# What a DUF3277 Family Protein Asks of a Nanobody

This site sets two chemical problems at once. The target, a DUF3277 family protein from Burkholderiales, offers a sheet surface where greasy residues such as L16, Y41, M78 and V108 lie close to charged ones: K13, K85 and R107 on one side of the ledger, E43, E93 and E95 on the other. A binder has to cover the first group without leaving the second unanswered. The structures and binding effects described here are all computed, and none has been tested in the laboratory.

The target sequence: MSDFLNFDDTYTKTALVLGVTATNFKTDDGKQIDQAKVTIYAELSGEMAVGGTGTQLLWGTSANAINLKNSGKQFPAMVELKVRKGARGLGKEAEEIVEFKYLQAARVVPVEPAKRAA

The starting nanobody, numbered sequentially along the chain: QVQLVESGGGLVQPGGSLRLSCAASGIILSKYDAGWYRQAPGKQRELVARSFGGTITVYADSVKGRFTISRDNDKSTVYLQMNSLKPEDTAVYYCNISERYTPFSPTFNSWGQGTQVTVSS

Predicted structure:
């Protein structure tokens, strides 16, 4: 294994991505904030929960969001994400998307399934 | 140890119907997302339908209105009802069971062996 700082702690997940947005501005003290954020569908959990929500992950800089918008790809969509876990000094919010592979546009429909008993 | 066994594929004429089943053993199905994907020769695997914890369902545009995913958690089985089949639906169909996204959990992702669906005159 290489030095401990080179450990690759990533995993891959197929997700329903609802959308992508970005923030790009300078603070009053001159620091640049330049981020893209991906919103992923997640079901709410817990005994009293109903339905789902959007959960956000960082995905590099605003260039990622701009390029995606310019590509004309539609959302919501199924996307394969490679996500880096762990703390690189950024705390629990340090999880970030390192690869974004658009698979296909997806249609979310009201659930009225024909239930089949075996 | 998780095992996924698909069944229900076969040869059918255009306009016909098939019902695919995926028996999932070794898991509590209600804790997972479940889906069907397909792959035709020379093409990339694509989403057909995916059930997110039983709350919402996502379909590819190409199958909307014709295919219905469902699950029976008590029997640990995922179904795909395919109606109004077209030659373009010819593919190997794969069942997928995957862990809901959680930032701090190991990713679980399991695939069946596939079942052939052929739609031909």
């Amino acid at each position: 294994m290489s030095d401990f700082l080179n450990f690759d702690d990533t995993y891959t997940k197929t997700a329903l991505v609802l959308g992508v947005t970005a923030t790009n501005f300078k603070t009053d003290d001159g620091k640049q904030i330049d981020q893209a954020k991906v919103t992923i569908y997640a079901e709410l959990s817990g005994e009293m929960a109903v339905g789902g929500t959007g959960t956000q992950l960082l995905w590099g800089t605003s260039a990622n969001a701009i390029n995606l918008k310019n590509s004309g790809k539609q959302f919501p969509a199924m996307v394969e994400l490679k996500v880096r876990k762990g703390a690189r000094g950024l705390g629990k919010e340090a999880e970030e998307i390192v690869e974004f592979k658009y698979l296909q546009a997806a249609r979310v429909v009201p659930v009225e399934p024909a239930k089949r008993a075996a | 140890q998780v095992q996924l066994v698909e069944s229900g594929g076969g040869l059918v004429q255009p306009g016909g119907s098939l019902r695919l089943s995926c028996a999932a053993s070794g898991i509590i199905l209600s804790k997972y997302d479940a889906g069907w994907y397909r792959q035709a020769p020379g093409k990339q695997r694509e989403l057909v339908a995916r059930s997110f914890g039983g709350t919402i369902t996502v379909y590819a545009d190409s199958v909307k209105g014709r295919f219905t995913i469902s699950r029976d958690n008590d029997k640990s089985t995922v179904y795909l009802q395919m109606n109004s089949l077209k030659p373009e639906d010819t593919a190997v169909y794969y069942c997928n069971i995957s862990e809901r996204y959680t930032p701090f959990s190991p990713t679980f992702n399991s695939w069946g062996q596939g079942t052939q669906v052929t739609v031909s005159s």

In the starting model, the binder's CDR2 runs along the target's E43, Y41 and V109, while its CDR3 reaches K13, L57 and Y11. This is the first baseline.

## The CDR2 turn and the CDR3 loop

Can T55 in CDR2 become valine while CDR3 takes S98G, P103Y and F104Y?

Result: this four-substitution design is predicted to be tolerated, with no real change, and the baseline stays. T55 bonds to the target's E43 through both backbone and side chain. V55 loses those bonds but stays against G51 and gains a backbone pairing with V111, which may compensate. In CDR3, Y103 now lies along K92, Y104 only brushes K13, and residue 98 has no steady contact either way.

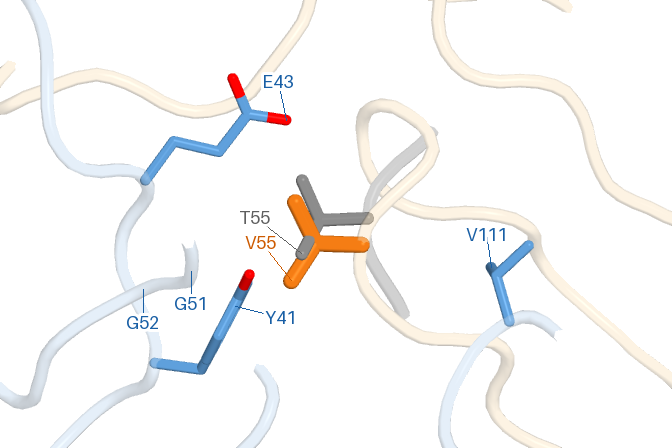
Close-up of T55V, with the old side chain in gray, the new one in orange, and target residues including E43, G51 and V111 in blue. These views use one predicted model apiece and draw its polar contacts as dashes; the text goes by what most predictions agree on, which may be fewer bonds.

What if T57 in CDR2 becomes isoleucine and E99 in CDR3 becomes valine?

Result: predicted binding is about the same, so neither substitution is carried forward. I57 keeps the backbone pairing with the target's V109 and adds greasy contact with V109 and V111. V99 loses the backbone hydrogen bond that E99 makes to K13, and nearby Y101 loses its bond to E95. Gains and losses plausibly cancel, though the pair can't be separated.

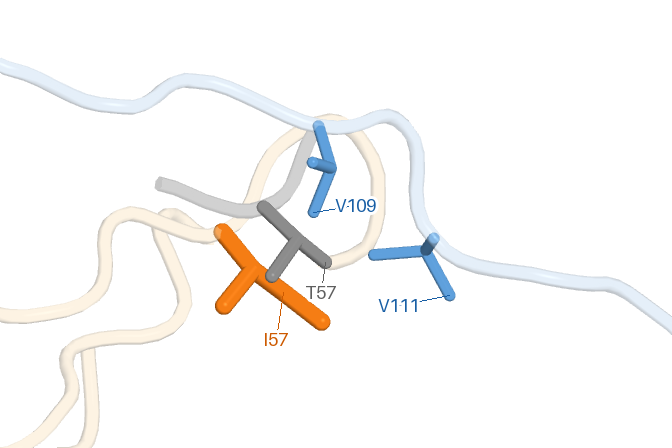
Close-up of T57I beside the target's V109 and V111.

Does a negative charge suit position 103, in CDR3? The only substitution is P103E.

Result: it is predicted to be tolerated, neither helping nor hurting, and the baseline is unchanged. P103 makes only slight contact with the target's E95; E103 touches G91 and E95 just as lightly. Acid near acid is not an attractive match, but at so loose a contact the charge probably matters little.

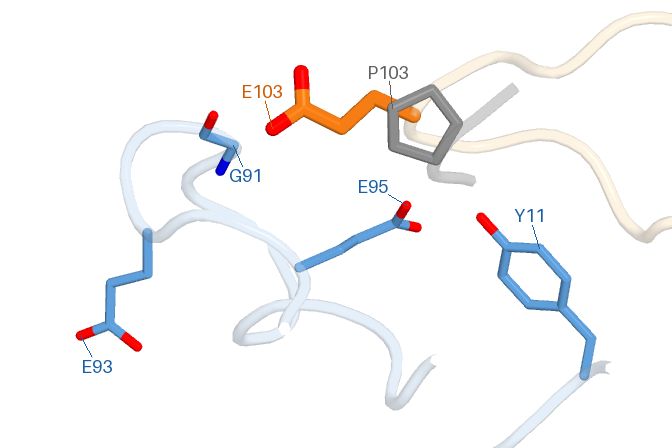
Close-up of P103E near the target's G91, E93 and E95.

Can T55 become asparagine, a different polar residue, alongside P106N in CDR3?

Result: affinity is expected to hold steady, and the baseline remains. N55 keeps a side-chain bond to the target's E43, adds one to the backbone of G51, and pairs through its own backbone with V111. It gives up T55's backbone bond to E43. P106 has only a glancing contact with K85, which N106 loses. Asparagine's polarity seems to suit this spot about as well as threonine's.

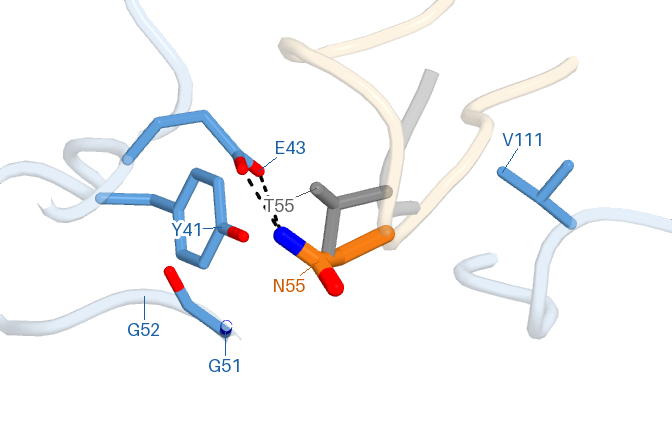
Close-up of T55N with the target's E43, G51 and V111.

## CDR2 over Y41 and V108

How does I56 in CDR2 respond to leucine, an isomer of the same size, when P103Y is made in CDR3?

Result: this design is expected to be a weaker binder and is set aside. I56 rests against the target's Y41 and V108. The model finds no settled placement for the changed binder, so its new contacts can't be described. P103Y was tolerated in earlier company, which casts suspicion on I56L without proving it.

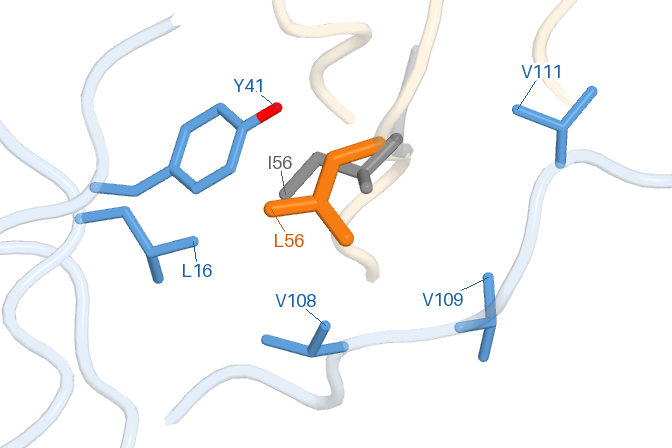
Close-up of I56L near the target's Y41 and V108.

Does I56L fare differently beside T55N?

Result: no, predicted binding is again weaker, and the baseline stands. Once more the model offers no dependable position for the binder, so what replaces T55's bonds to the target's E43 and I56's contact with Y41 and V108 is unknown. Since T55N was tolerated alongside P106N, I56L is again the likelier problem; leucine's different branching may fit poorly.

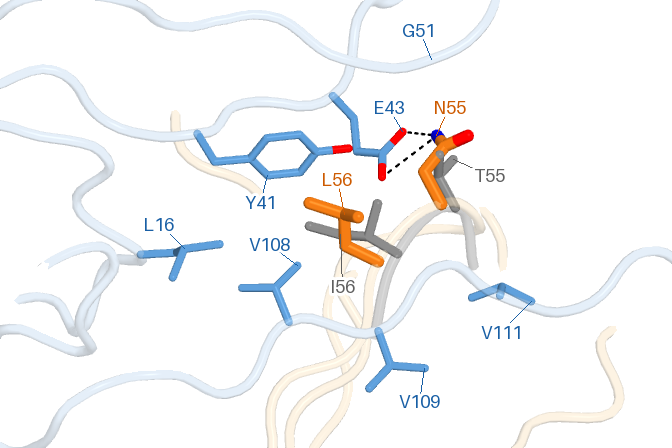
Close-up of T55N and I56L with the target's Y41, E43, G51 and V108.

Can T55 be replaced by isoleucine, with nothing else altered?

Result: T55I is predicted to be damaging, and T55 is kept. T55 bonds to the target's E43 and sits against G51. Isoleucine has no polar group to offer E43, and it is bulkier than valine, which was tolerated here among other substitutions. Bulk and lost polarity together are a reasonable suspicion, but the model gives no reliable new contacts to confirm it.

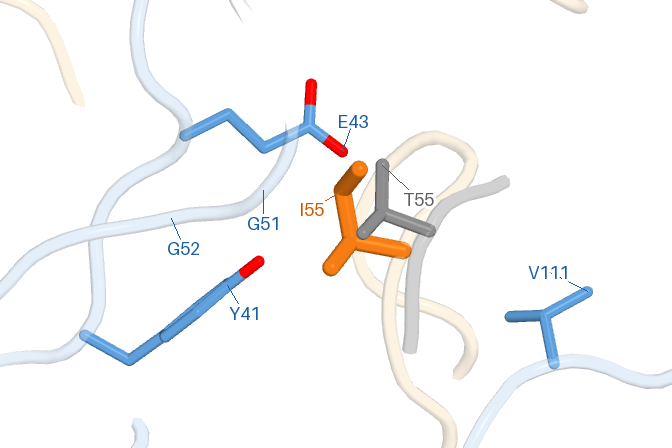
Close-up of T55I with the target's E43, G51 and V111.

Would a large aromatic ring serve at position 56? Here I56F stands alone.

Result: the substitution is expected to reduce affinity, and I56 stays in the baseline. Isoleucine's contacts are with the target's Y41 and V108. Phenylalanine is also greasy, so hydrophobicity alone is evidently not enough; its larger, flat ring may not fit the space. The binder's placement is unresolved in this model too, leaving that as an inference.

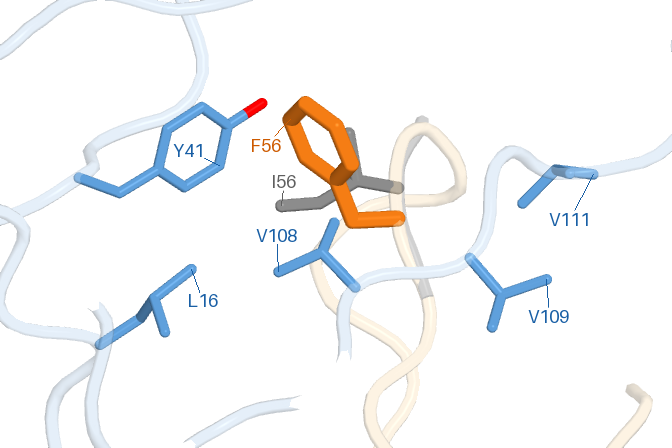
Close-up of I56F near the target's Y41 and V108.

## CDR3 around K13

What do a larger aromatic and a new acid do in CDR3, as Y101W and T107D?

Result: the pair is predicted to be advantageous, and both substitutions enter the baseline. Y101 lies against the target's K13 and L57 and bonds to E95. W101 loses that bond but spreads over K13, A15, I40 and L57. D107 leaves T107's contact with Y11 and moves against K13, whose positive charge suits an acid. Broader aromatic cover and better charge matching may both help, but their shares are unknown.

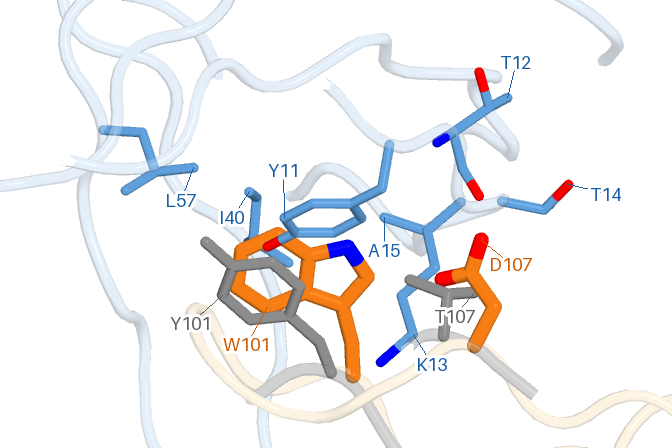
Close-up of Y101W and T107D with the target's K13, A15, I40 and L57.

## CDR2 beside L16 and A106

Is there room for one more carbon at position 58, in CDR2? The design carries only V58I.

Result: it is expected to be a stronger binder, and I58 joins the baseline. V58 touches the target's L16 and A106. I58 keeps both and also reaches M78, R107 and V108. The longer greasy side chain probably covers this mostly hydrophobic patch better. Nearby, F52 exchanges contact with M78 for contact with E43.

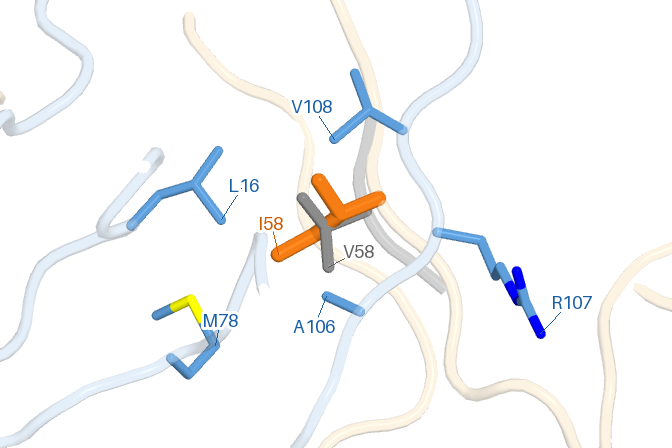
Close-up of V58I among the target's L16, M78, A106, R107 and V108.

## The CDR3 loop between E43 and K13

What follows from G54N in CDR2 combined with R100K, T102E and S105I in CDR3?

Result: predicted binding is stronger, and all four substitutions are carried forward. K100 stays beside the target's E43 and gains a salt bridge with it. E102 gains a backbone hydrogen bond to K13, where T102 had only light contact, and I105 keeps the backbone bond that S105 makes there. N54 changes little. Improved charge pairing is a plausible contributor, but the four can't be ranked.

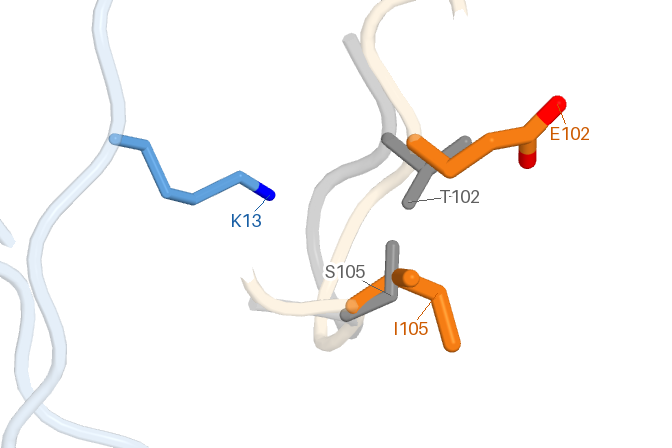
Close-up of T102E and S105I at the target's K13.

## The middle of CDR2 and its neighbors

Can CDR2 lose bulk at F52S and T55A, and take a positive charge at Y59R, while F104I alters CDR3?

Result: this design is predicted to be severely damaging, and the baseline is kept. F52 covers the target's L16 and Y41; S52 only grazes E43. A55 loses T55's bonds to E43 and V111. R59 keeps its backbone pairing with R107, while I104 gives up F104's contacts with K85, E93 and E95 for K92. Losing large and polar side chains together may explain the drop, with no single culprit shown.

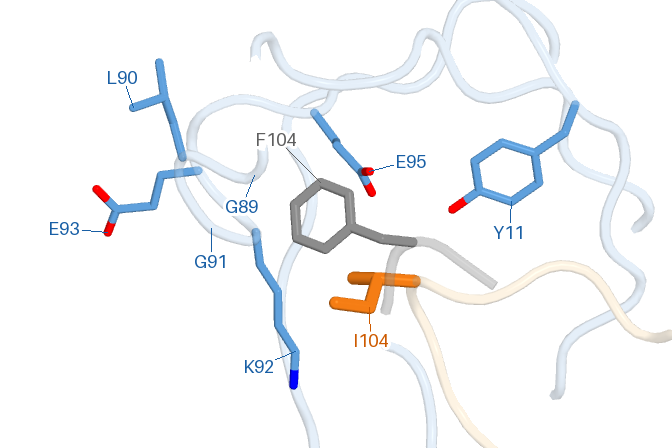
Close-up of F104I with the target's K92, E93 and E95.

Does I56 tolerate a slightly smaller side chain, valine, when neighboring Y59 becomes phenylalanine?

Result: the pair is expected to be a weaker binder, so I56 and Y59 remain. V56 still meets the target's Y41 but no longer reaches V108, as might be expected of a shorter side chain. F59 retains Y59's backbone pairing with R107 and its contact with V109. The visible loss is at position 56, though the design doesn't isolate it.

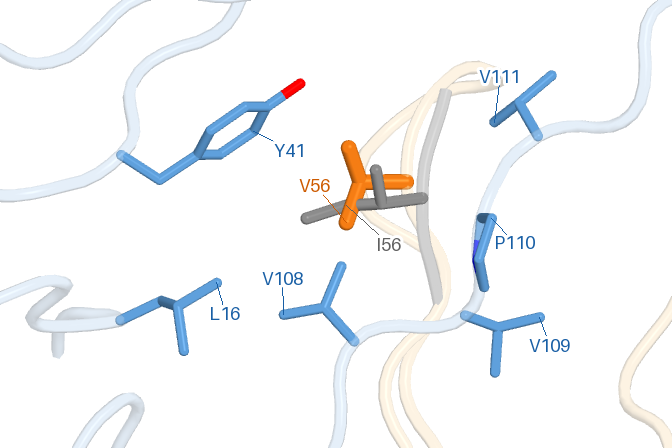
Close-up of I56V with the target's Y41 and V108.

Could flexible, unbranched methionine replace I56, with G53A beside it in CDR2?

Result: affinity is expected to fall sharply, and neither substitution is kept. M56 still touches the target's Y41 and V108, and A53 even gains a backbone bond to E43. The losses lie nearby: T55's pairing with V111, K100's salt bridge with E43, and F104's contact with K85. A disturbed CDR2 might account for this, but which substitution disturbs it is unclear.

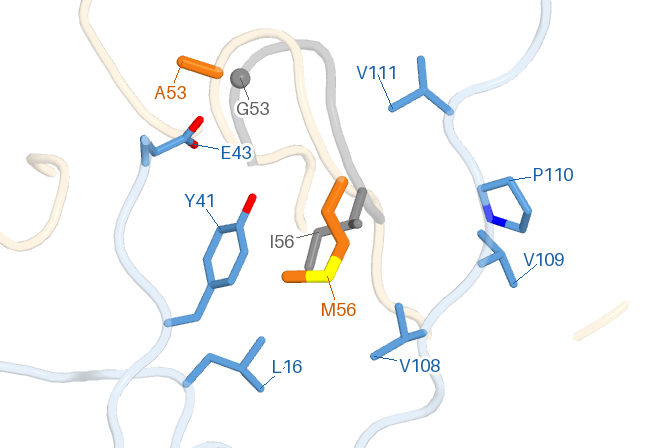
Close-up of G53A and I56M with the target's Y41, E43 and V108.

Can methionine take over from the aromatic F52, with L29F in CDR1?

Result: this pair is predicted to be advantageous, and both substitutions join the baseline. M52 covers the same target residues as F52, L16 and Y41, and position 29 has no steady contact before or after. N54 gains a backbone bond to E43, and T55 sits closer to that residue, while W101 loses touch with A42. These modest shifts don't fully explain the gain.

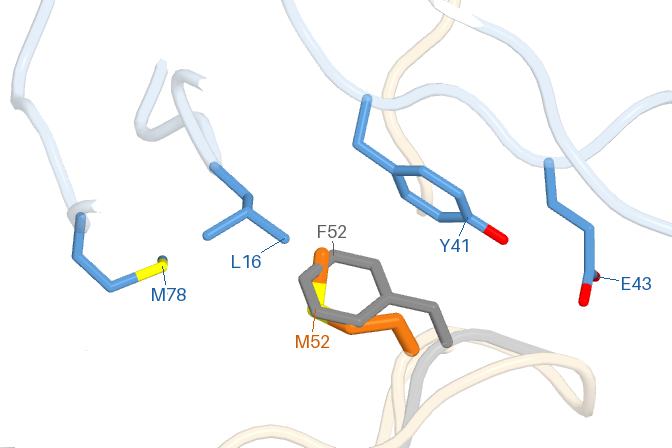
Close-up of F52M with the target's L16, Y41, E43 and M78.

## From I58 to the loop at Y11

What happens if I58 returns to valine and I105 in CDR3 becomes glycine?

Result: predicted binding is weaker, and both isoleucines stay. V58 keeps the target's L16, A106 and V108 but loses M78, in line with its smaller size. G105 loses the backbone bond to K13, and D107 loses its contact with K13 and its bond to the backbone of T14. Both sites show losses, so the blame can't be divided.

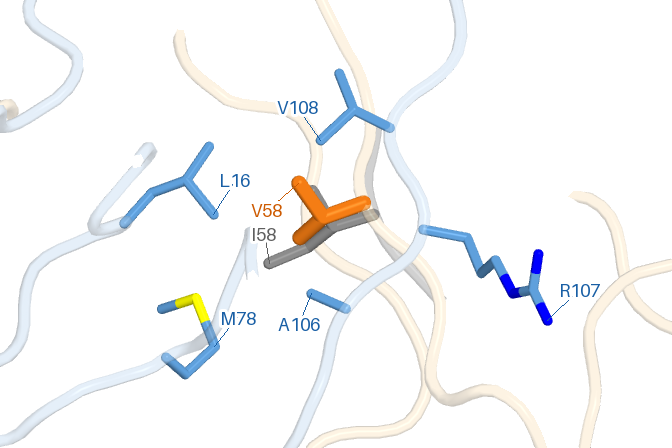
Close-up of I58V with the target's L16, M78, A106 and V108.

Can leucine replace both G53 in CDR2 and P106 in CDR3?

Result: the design is expected to be a much weaker binder, and the baseline is retained. The whole binder shifts on the target. P106 leaves Y11 with no steady replacement contact from L106, M52 moves off L16 toward E43, and N54 and T55 lose their backbone bonds to E43. Added bulk at G53 could contribute, but L53 itself makes only slight contact, and the pair is not separated.

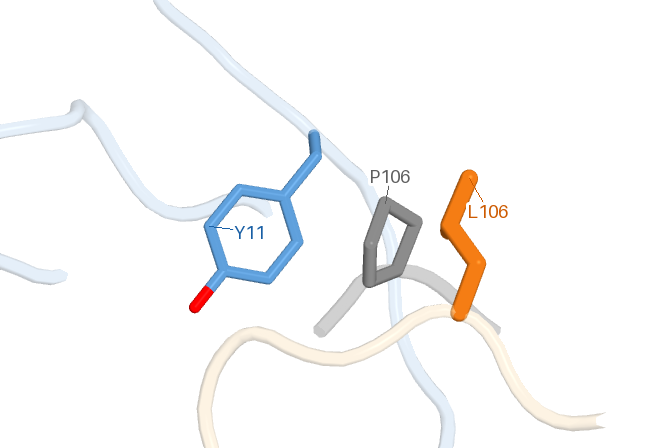
Close-up of P106L beside the target's Y11.

Is P106 itself important? P106I tests that position alone.

Result: the substitution is predicted to be damaging, and P106 stays. Proline sits against the target's Y11; isoleucine, though greasy, makes no steady contact. F104 also loses A94, and D107 loses its bond to the backbone of T14. Proline's rigid ring may help hold this part of CDR3 in place, a role that neither isoleucine nor leucine can copy.

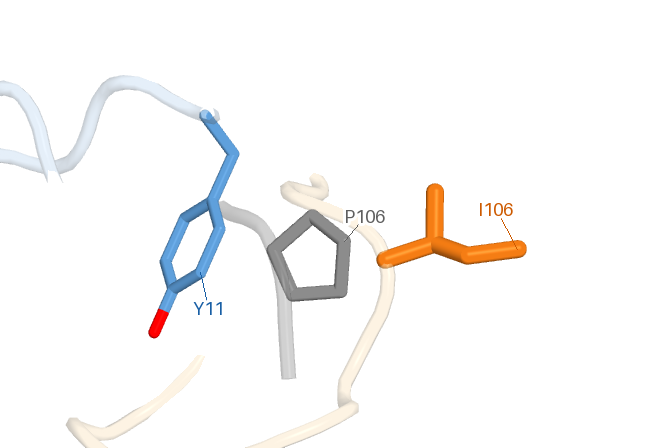
Close-up of P106I beside the target's Y11.

## CDR2 from R50 to Y59

How does CDR2 cope with R50Q, T55V, I56D and Y59L together?

Result: predicted binding is far weaker, and none of the four is adopted. In the baseline, I56 lies against the target's Y41 and V108, T55 bonds to E43 and V111, and Y59 pairs with R107. The new model has no trustworthy placement, so the fate of these contacts is unknown. An acid at position 56, facing greasy neighbors, is a likely liability, but the other three may contribute.

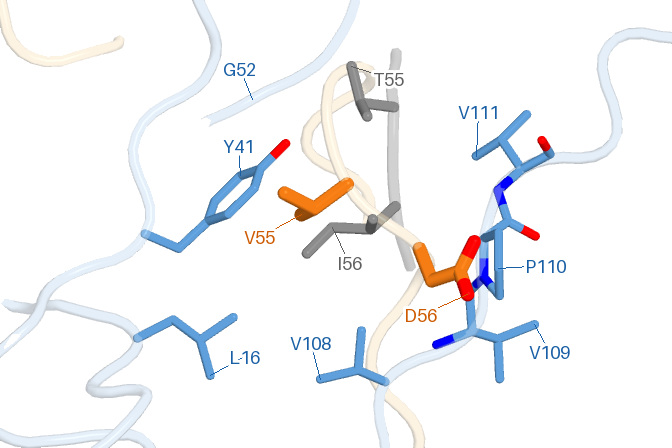
Close-up of T55V and I56D laid onto the earlier design's pose, with the target's Y41, V108 and V111.

## The final interface

The overall best is the baseline reached with L29F and F52M. It also carries Y101W, T107D, V58I, G54N, R100K, T102E and S105I, and it is predicted to bind far more strongly than the starting nanobody, through an interface modeled with moderate certainty.

The final sequence: QVQLVESGGGLVQPGGSLRLSCAASGIIFSKYDAGWYRQAPGKQRELVARSMGNTITIYADSVKGRFTISRDNDKSTVYLQMNSLKPEDTAVYYCNISEKWEPFIPDFNSWGQGTQVTVSS

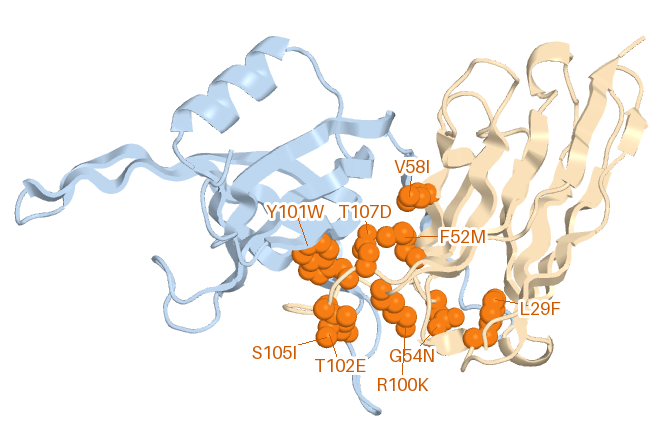
The whole final complex, with the target in pale blue, the binder in pale orange, and the side chains that differ from the start as orange spheres.

## What this target wants from a binder

The predictions favor a CDR2 that is greasy in the middle and polar at its turn. Position 56 is the most demanding: isoleucine, against the target's Y41 and V108, outperforms every design that replaces it. Phenylalanine fails there alone; leucine, valine, methionine and aspartate fail only in company, so their individual costs are less certain. Position 58 also favors isoleucine, which reaches across L16, M78, A106 and V108. Position 52 needs a sizable greasy side chain over L16 and Y41. Methionine does well there beside L29F, while serine appears in a much weaker design.

At position 55, threonine is the safe choice, bonding to the target's E43 and pairing with V111. Asparagine is tolerated in one pair. Valine gives mixed results in different company, and isoleucine alone is unfavorable. Y59 pairs with R107 through its backbone, yet every design that changes it is weaker. Those designs all carry other substitutions, so keeping tyrosine is caution rather than proof. D61, unchanged throughout, supplies a negative charge to R107.

In CDR3, the predictions favor a broad aromatic at position 101, where tryptophan covers K13, A15, I40 and L57, and acids at 102 and 107 near the positive K13. A lysine at 100 can answer E43. These come from combined designs, so they are best treated as a set. F104 reaches K85, A94 and E95 and is worth keeping, although its tyrosine version was tolerated early on. P106 deserves protection once it rests on Y11: isoleucine alone weakens the prediction. Position 103, by contrast, is loosely engaged and accepts glutamate.

What to avoid follows from the same pattern: reshaping the side chain at 56, trimming 52 or 58, putting bulky isoleucine at 55, and replacing P106 with another greasy residue. On this surface, the predictions reward close fit and matched charge more than hydrophobicity alone.